Minibinder design against the transcriptional activator RfaH

The binder covered a largely hydrophobic surface of RfaH from Dissulfuribacter thermophilus, formed by strands, loops and a helix, with charged residues around its rim. All effects described here were judged at the interface of computed structures, and none was measured.

Target sequence: MEMVKKWYAVRTKPRREFYAKDNLVRQGFETYLPVVKKLISHARKKQIEPRPFFAGYLFLHLSPEECNWTTINSTYGVLSAVRFGDVYPPVPDGLIAELKAREDSSGNIVLDPLKTVPFKPGDKVLVRKGEGLIEAIFTEMNSEDRAIVLIELLKRQIKVEVPIEYLETY

Starting binder: MTKEERKLIGKLALNLLKAAITIYEEYAKDEEKRKKQNKEGAKEEFKQAAQLLFDLGDTSITEEEYEKIRKKFFELIK

The predicted pose of the binder on its target:
């Protein structure tokens, strides 16, 4: 009979998730570190960076009957495998599968394919306002899910921040 | 943070918080385990899992629902 592997959560040191993963992989552990690409503003510059989906966590797929928790817990970059008392609770396989099902070809989690921004600066767009649509000009994303648009009001253009989901192609 | 991102992170957080309650309910039934439990370590792990919910502005669980879980856990680990 094959030994049953389960998924377990491991806490890492802050900003050491990839470091911890690499060290665990070198020790022969099957690891999963879910990654999402984030739009980050840094010194007024915007760039896309890969980030751990769960800050401070990664996952190990292992058989608890055959693993050495002391080795895992002493790995560089690891704070500890999540434990309550003397029990390491498994993470549901369904959650891990759901995360992996959302990964693109590069291994990055895509949370809502329709949230990919189809607009370029200067594009005419429609903004949902109640039951109506208002014409606007797309300028930029201000955050992961909010955009800055220019709306004409009383013959003047004003900047308005709106949820990206309220924008439609013209 | 997207709604789907908050939902997925909330699933992990709730799984860990509920596991904590289940484990310490079993500890409450076993005098030897109650004597040897690492209370401070368990509190720390519970707080870390709970922080996932609150750093992300999770809307999947109300403040009232969270307080019920927190009160139950801290009573069990008392």
């Amino acid at each position: 009979m094959e030994m049953v592997k389960k998924w377990y959560a491991v806490r890492t040191k802050p900003r050491r998730e990839f470091y911890a993963k690499d060290n665990l992989v070198r020790q022969g552990f099957e690891t999963y570190l879910p990654v999402v690409k984030k739009l980050i503003s840094h010194a007024r510059k915007k760039q896309i960076e890969p980030r751990p989906f769960f800050a401070g966590y990664l996952f190990l797929h292992l058989s608890p009957e055959e693993c050495n928790w002391t080795t895992i817990n002493s790995t560089y970059g690891v704070l500890s495998a999540v434990r309550f008392g003397d029990v390491y609770p498994p993470v549901p396989d369904g959650l891990i599968a759901e995360l992996k099902a959302r990964e693109d070809s590069s291994g990055n989690i895509v949370l809502d394919p329709l949230k990919t921004v189809p607009f370029k600066p200067g594009d005419k767009v429609l903004v949902r306002k109640g039951e109506g649509l208002i014409e606007a000009i797309f300028t930029e994303m201000n955050s992961e899910d909010r955009a800055i648009v220019l709306i004409e009001l009383l013959k003047r253009q004003i900047k308005v921040e709106v949820p990206i989901e309220y924008l439609e192609t013209y | 943070m997207t709604k789907e991102e908050r939902k997925l992170i909330g699933k992990l957080a709730l799984n860990l918080l509920k596991a904590a309650i289940t484990i310490y309910e079993e500890y409450a039934k076993d005098e030897e385990k109650r004597k040897k439990q690492n209370k401070e370590g368990a509190k720390e792990e519970f707080k870390q899992a709970a922080q996932l919910l609150f750093d992300l502005g999770d809307t999947s669980i109300t403040e009232e629902e969270y307080e019920k879980i927190r009160k139950k856990f801290f009573e069990l680990i008392k």

The binder met this surface mainly through its first and third helices. At each step a script mutated the current lead, initially the starting binder, and the variant was compared with that lead. Mutated positions always belong to the binder.

1. E45D/F46Y altered helix 3, where Glu45 formed a salt bridge with target Arg11, hydrogen-bonded to Ser80 and lay against Phe84, which binder Phe46 only grazed. Predicted affinity was essentially unchanged, and the lead was kept. Asp45 still touched Phe84 and hydrogen-bonded to the target Gly85 backbone, perhaps offsetting the lost bonds. Tyr46 had no lasting contact.

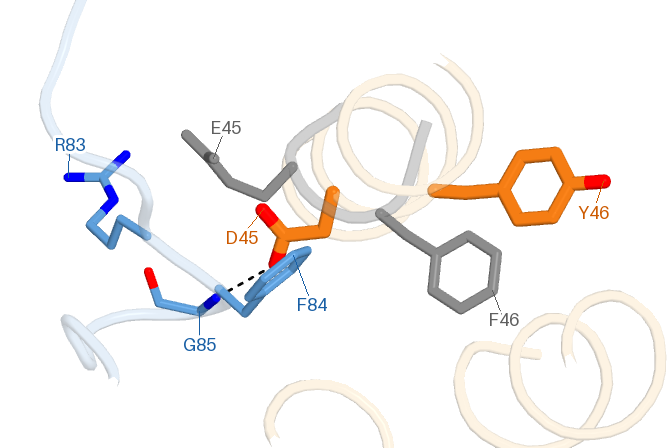
E45D/F46Y near target Arg83, Phe84 and Gly85, with the old binder overlaid on the new pose, old side chains gray, new ones orange and target residues blue. Throughout, dashed lines are the polar contacts of just the one model drawn; the discussion ignores those that don't recur across predictions.

2. L8F/A42I replaced Leu8 in helix 1, which lay against target Phe53, Glu98 and Arg102, and Ala42 in helix 3, which brushed Phe84. The variant was far inferior by the score. Phe8 kept those partners and added target Leu99, while Ile42 made no stable contact. The contacts did not explain the drop, though crowding was possible.

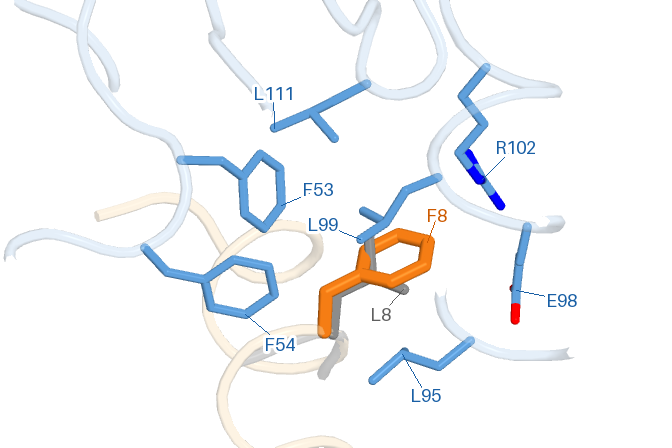
L8F among target Phe53, Glu98, Leu99 and Arg102.

3. L8A/A42F changed the same positions, beside target Phe53 and Phe84 respectively. A much weaker binder was expected, and no reliable pose emerged. Alanine may have left a cavity, but both this step and the last also enlarged binder Ala42, so neither position could be blamed alone.

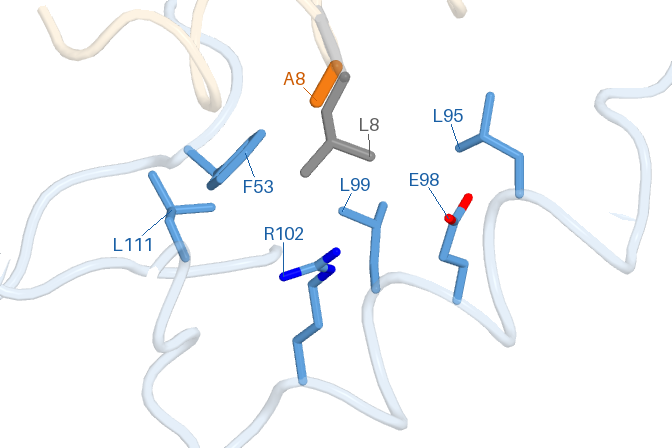
L8A near target Phe53, Leu95, Glu98 and Arg102.

4. A19S/I61V changed Ala19 in helix 1, resting on target Pro89, and Ile61, a loop residue with no regular target contact. The pair was predicted to stabilize the complex and became the current lead. Ser19 stayed on Pro89 and Val61 remained off the interface. Binder Leu16, Tyr24 and Glu45 gained packing on target Tyr57, Gly85 and Val82 respectively, suggesting a subtle reseating.

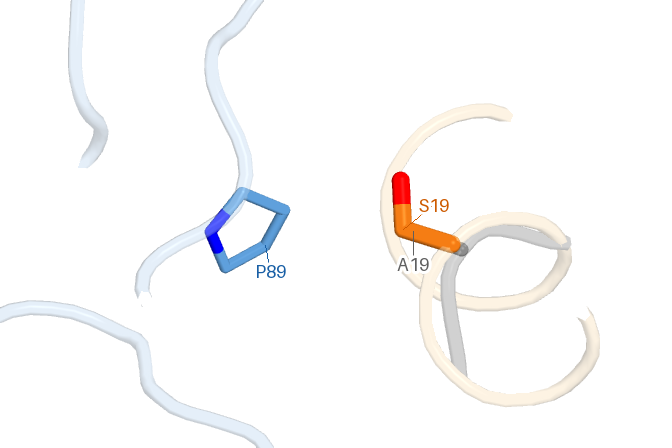
A19S beside target Pro89.

5. L16E/Q48V/A49Y replaced Leu16 in helix 1, which touched target Tyr57, Gln48 in helix 3, which lay along Arg11, and Ala49, at the edge of Tyr57. Predicted affinity fell sharply, and the binder could not be placed with confidence. A charge on this hydrophobic surface was one plausible cause, and bulk at position 49 another.

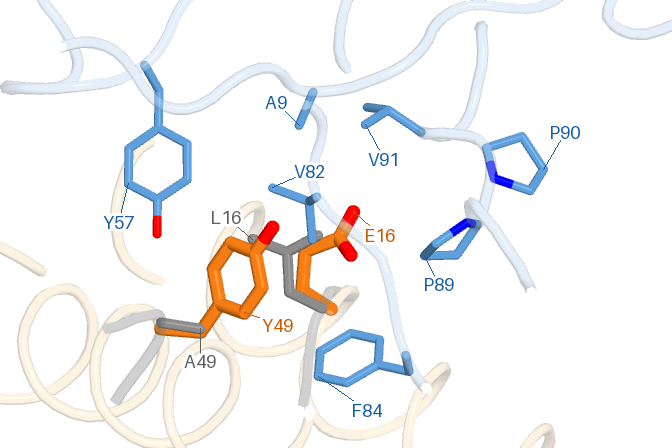
L16E and A49Y near target Tyr57, Val82 and Phe84, overlaid on the earlier pose.

6. L16K/F46M/L52V changed both leucines touching target Tyr57, along with Phe46 at the fringe of Phe84. The set was predicted to destabilize the complex greatly, again leaving the pose uncertain. Position 16 seemed to suit neither charge, although the accompanying mutations clouded that inference.

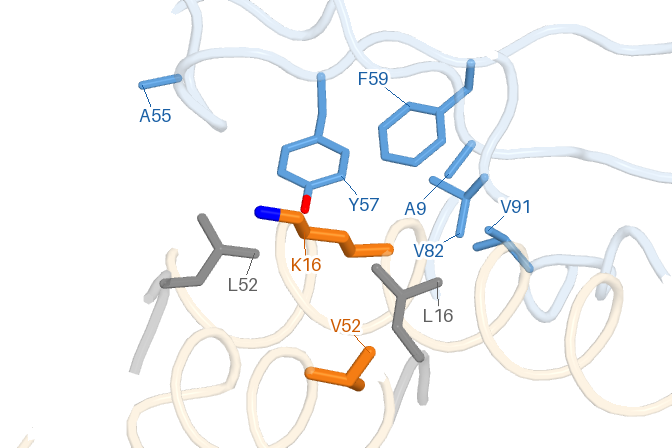
L16K and L52V near target Ala9, Tyr57 and Phe59, overlaid on the earlier pose.

7. E45A/Q48S shortened both residues facing target Arg11, including the glutamate that also reached Ser80, Val82 and Phe84. The variant was inferior by the score. Ala45 retained only Phe84 and Ser48 lost its hold on the target. Binder Ser19 gained a hydrogen bond to the target Pro90 backbone, but this apparently could not repay the lost polar bonds and packing.

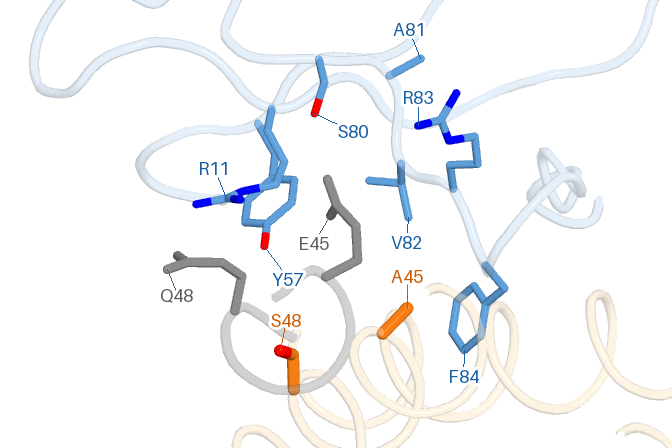
E45A/Q48S near target Arg11, Ser80, Val82 and Phe84.

8. E4F/N38D replaced Glu4 in helix 1, which paired with target Arg102, touched Leu111 and sat near the like-charged Asp112, and loop residue Asn38, which skimmed Arg83 and Gly85. Predicted affinity increased, and the variant became the current lead. Phe4 nestled against target Phe53, Leu99, Arg102 and Ile109, binder Lys7 gained a salt bridge to target Glu98, and Asp38 had no persistent contact. Added nonpolar packing may have helped, but neither mutation was tested alone.

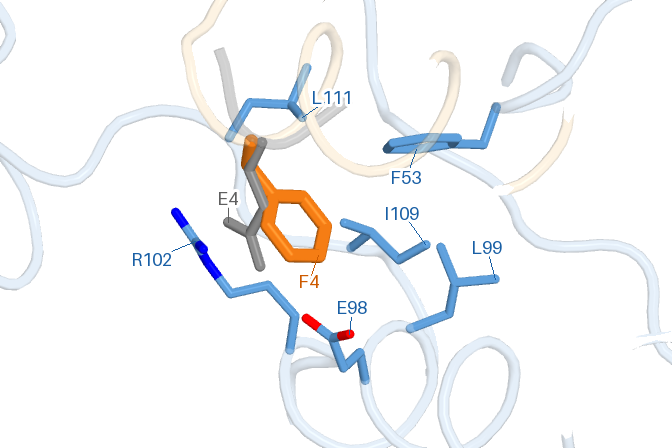
E4F near target Phe53, Leu99, Arg102 and Ile109, with the old binder overlaid on the new pose.

9. F46I/L52F changed Phe46, marginally touching target Phe84, and Leu52, against Tyr57. This was expected to be a far weaker binder. Phe52 still met Tyr57 and Ile46 made no steady contact, while binder Leu16 lost target Val82 and binder Glu45 lost its bond to target Gly85. Either mutation might have shifted helix 3.

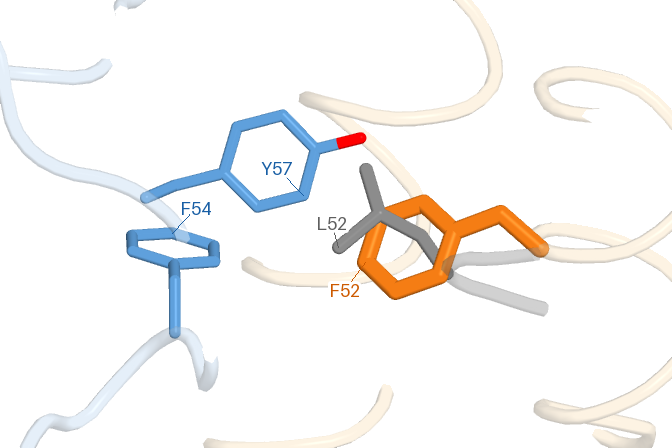
L52F beside target Phe54 and Tyr57.

10. A20E/Y24M altered two helix 1 residues lying on target Phe84, of which Tyr24 also hydrogen-bonded to the Gly85 backbone. Predicted affinity dropped steeply, with no dependable pose. Glutamate probably fitted poorly against the aromatic ring, and methionine lacked the hydroxyl needed for that bond.

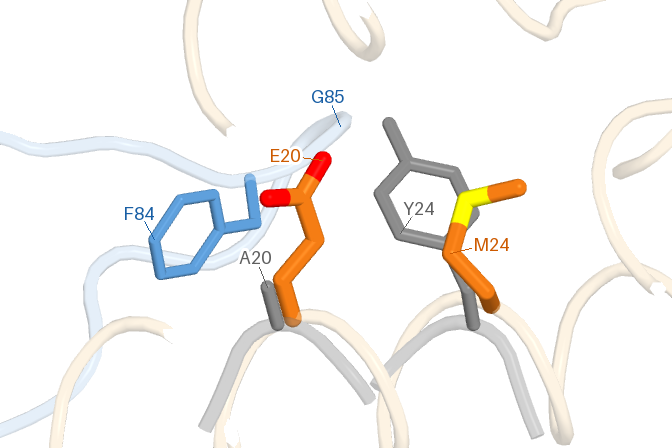
A20E/Y24M near target Phe84 and Gly85.

11. F4E/A20G removed the ring that touched target Phe53, Leu99, Arg102 and Ile109, and the methyl group on Phe84. The score was about level, so the lead stood. Glu4 regained its salt bridge with Arg102, and Gly20 scarcely reached Phe84. The bridge may have compensated for the lost packing.

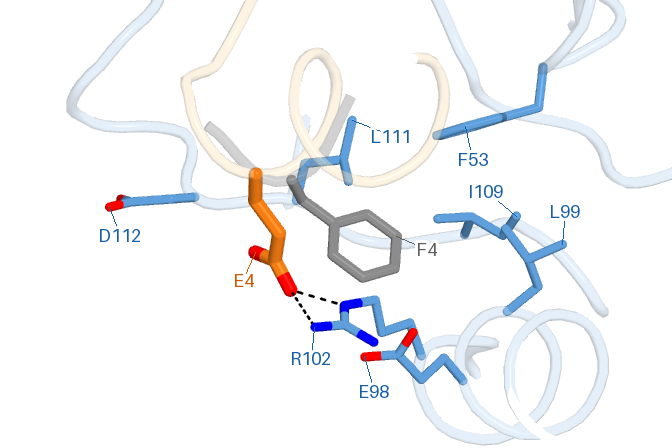
F4E near target Phe53, Arg102, Ile109 and Leu111.

12. F4E/L52M combined the same reversal near target Phe53 and Arg102 with a change to the leucine on Tyr57. The complex was predicted to be about as stable, and the lead was retained. Glu4 again paired with Arg102, and flexible Met52 kept Tyr57. This cast doubt on Phe4 as the sole source of the gain in step 8.

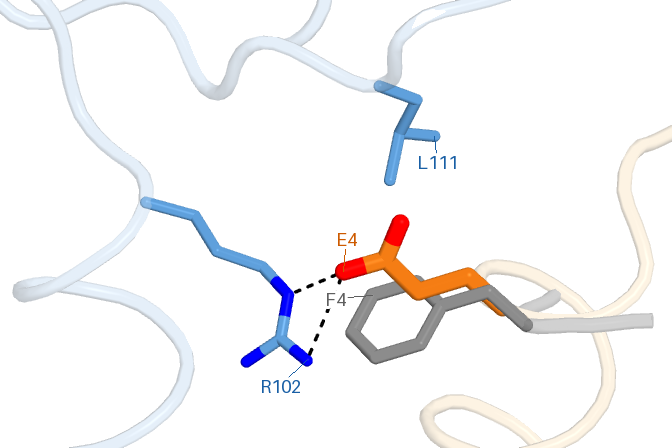
F4E near target Arg102 and Leu111, with the old binder overlaid on the new pose.

13. F4E/K7N/N15S changed Phe4 once more, along with helix 1 residues Lys7, paired with target Glu98, and Asn15, against Pro92. A weaker binder was expected. Glu4 bridged to Arg102 and Ser15 kept Pro92, but Asn7 had no lasting partner. Since F4E had twice been tolerated, the lost lysine charge or the smaller residue at 15 was the likelier cause.

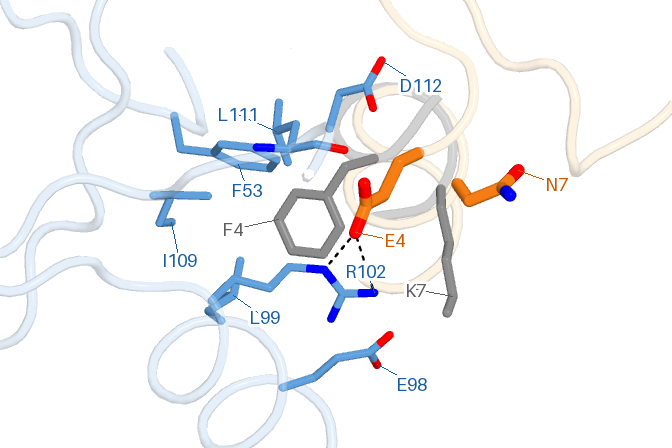
F4E and K7N near target Phe53, Glu98 and Arg102.

14. I9V/L16Y replaced Ile9 in helix 1, on target Phe54, and Leu16, now on Val82. The pair was predicted to destabilize the complex. Val9 kept Phe54, while Tyr16 reached target Ala9, Val82, Phe84, Pro89 and Val91 and hydrogen-bonded to the Ala9 backbone. The wider contact did not explain the decline; the ring may have been too large, or valine too small.

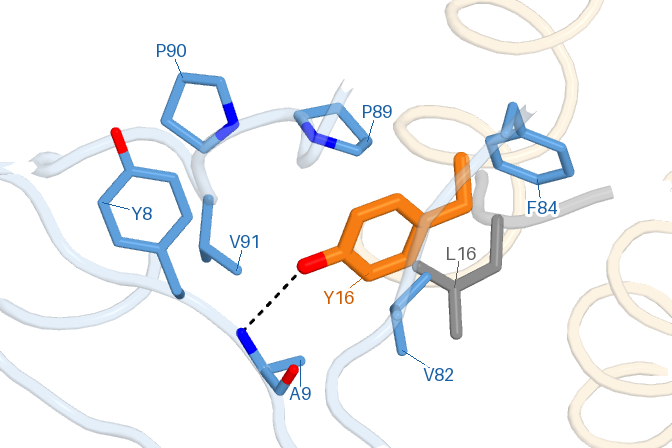
L16Y among target Ala9, Val82, Phe84, Pro89 and Val91.

15. A20G/E45S/Q48L changed Ala20 and Glu45, both on target Phe84, with Glu45 also bonded to the Gly85 backbone, and Gln48, hydrogen-bonded to Arg11. The result was much inferior by the score. Gly20 hardly met Phe84, Ser45 bonded to the target Arg83 backbone instead, and Leu48 touched Arg11 without a hydrogen bond. As A20G had been tolerated before, the polar losses near Arg11 probably mattered more.

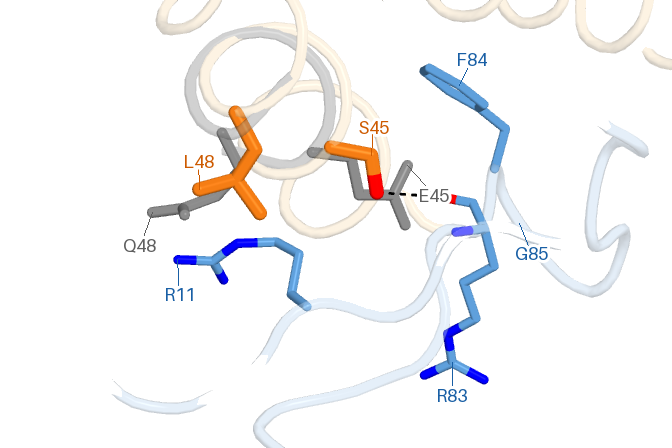
E45S and Q48L near target Arg11, Arg83, Phe84 and Gly85.

16. L16F/Q48W put aromatic rings in place of Leu16, on target Val82, and Gln48, bonded to Arg11. Predicted affinity decreased. Phe16 spread over target Ala9, Tyr57, Val82 and Phe84, while Trp48 lay on Arg11 without the hydrogen bond. That loss or crowding at position 16 could have been responsible.

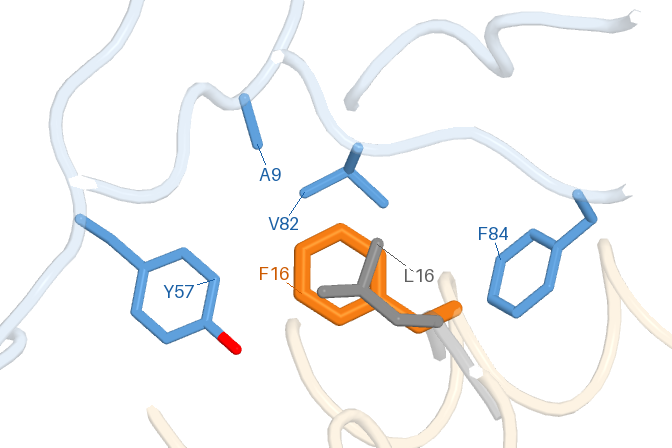
L16F among target Ala9, Tyr57, Val82 and Phe84.

17. L12F/Q48R/L52M changed Leu12 in helix 1, against target Phe54, Phe59 and Val91, together with Gln48, bonded to Arg11, and Leu52, on Tyr57. The variant was superior by the score and became the current lead. Phe12 contacted target Ala9, Phe54, Tyr57 and Phe59, Met52 kept Tyr57, and binder Gln37 gained a hydrogen bond to the target Asp86 backbone. Arg48 lay against Arg11 despite their like charges. Aromatic packing by Phe12 was a plausible contributor, though it was not isolated.

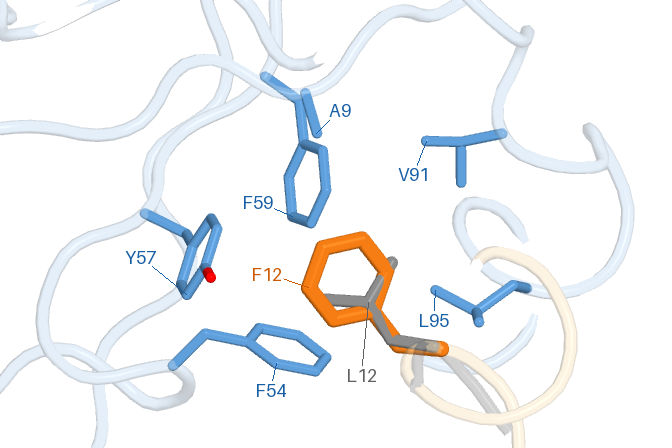
L12F among target Ala9, Phe54, Tyr57 and Phe59.

The best design overall came from step 17 and carried E4F/L12F/A19S/N38D/Q48R/L52M/I61V. It had a confidently modelled interface and was expected to be a far stronger binder than the start.

Final binder: MTKFERKLIGKFALNLLKSAITIYEEYAKDEEKRKKQDKEGAKEEFKRAAQMLFDLGDTSVTEEEYEKIRKKFFELIK

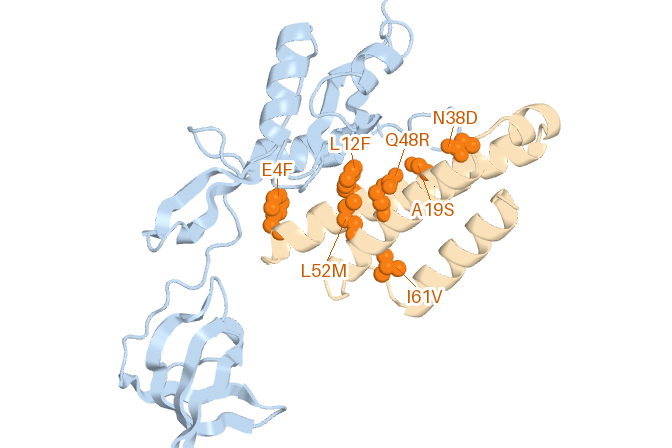
The final complex, with the target pale blue, the binder pale orange and side chains that differ from the start as orange spheres.

The predictions favored a hydrophobic face on binder helix 1, with Leu8, Ile9 and Phe12 covering target Phe53, Phe54, Tyr57 and Phe59, and leucine at position 16. Around target Phe84, they favored small residues at binder positions 20 and 42 and retention of Ile23 and Tyr24. Leucine or methionine at binder position 52 suited target Tyr57.

At the rim, the favored designs paired binder Glu5 with target Lys38 and binder Lys7 and Lys11 with target Glu98, while binder Tyr27 hydrogen-bonded to target Asp86. On the binder, position 4 accepted phenylalanine or glutamate, 45 an acidic residue, and 48 glutamine or arginine.

Because mutations came in groups, the warnings remained tentative. The predictions disfavored charge at binder positions 16 and 20, aromatic rings at 16 and 52, resizing Leu8 while enlarging Ala42, nonaromatic residues at 46, and short or nonpolar replacements at 45 and 48. Touching more of the target did not by itself raise predicted affinity.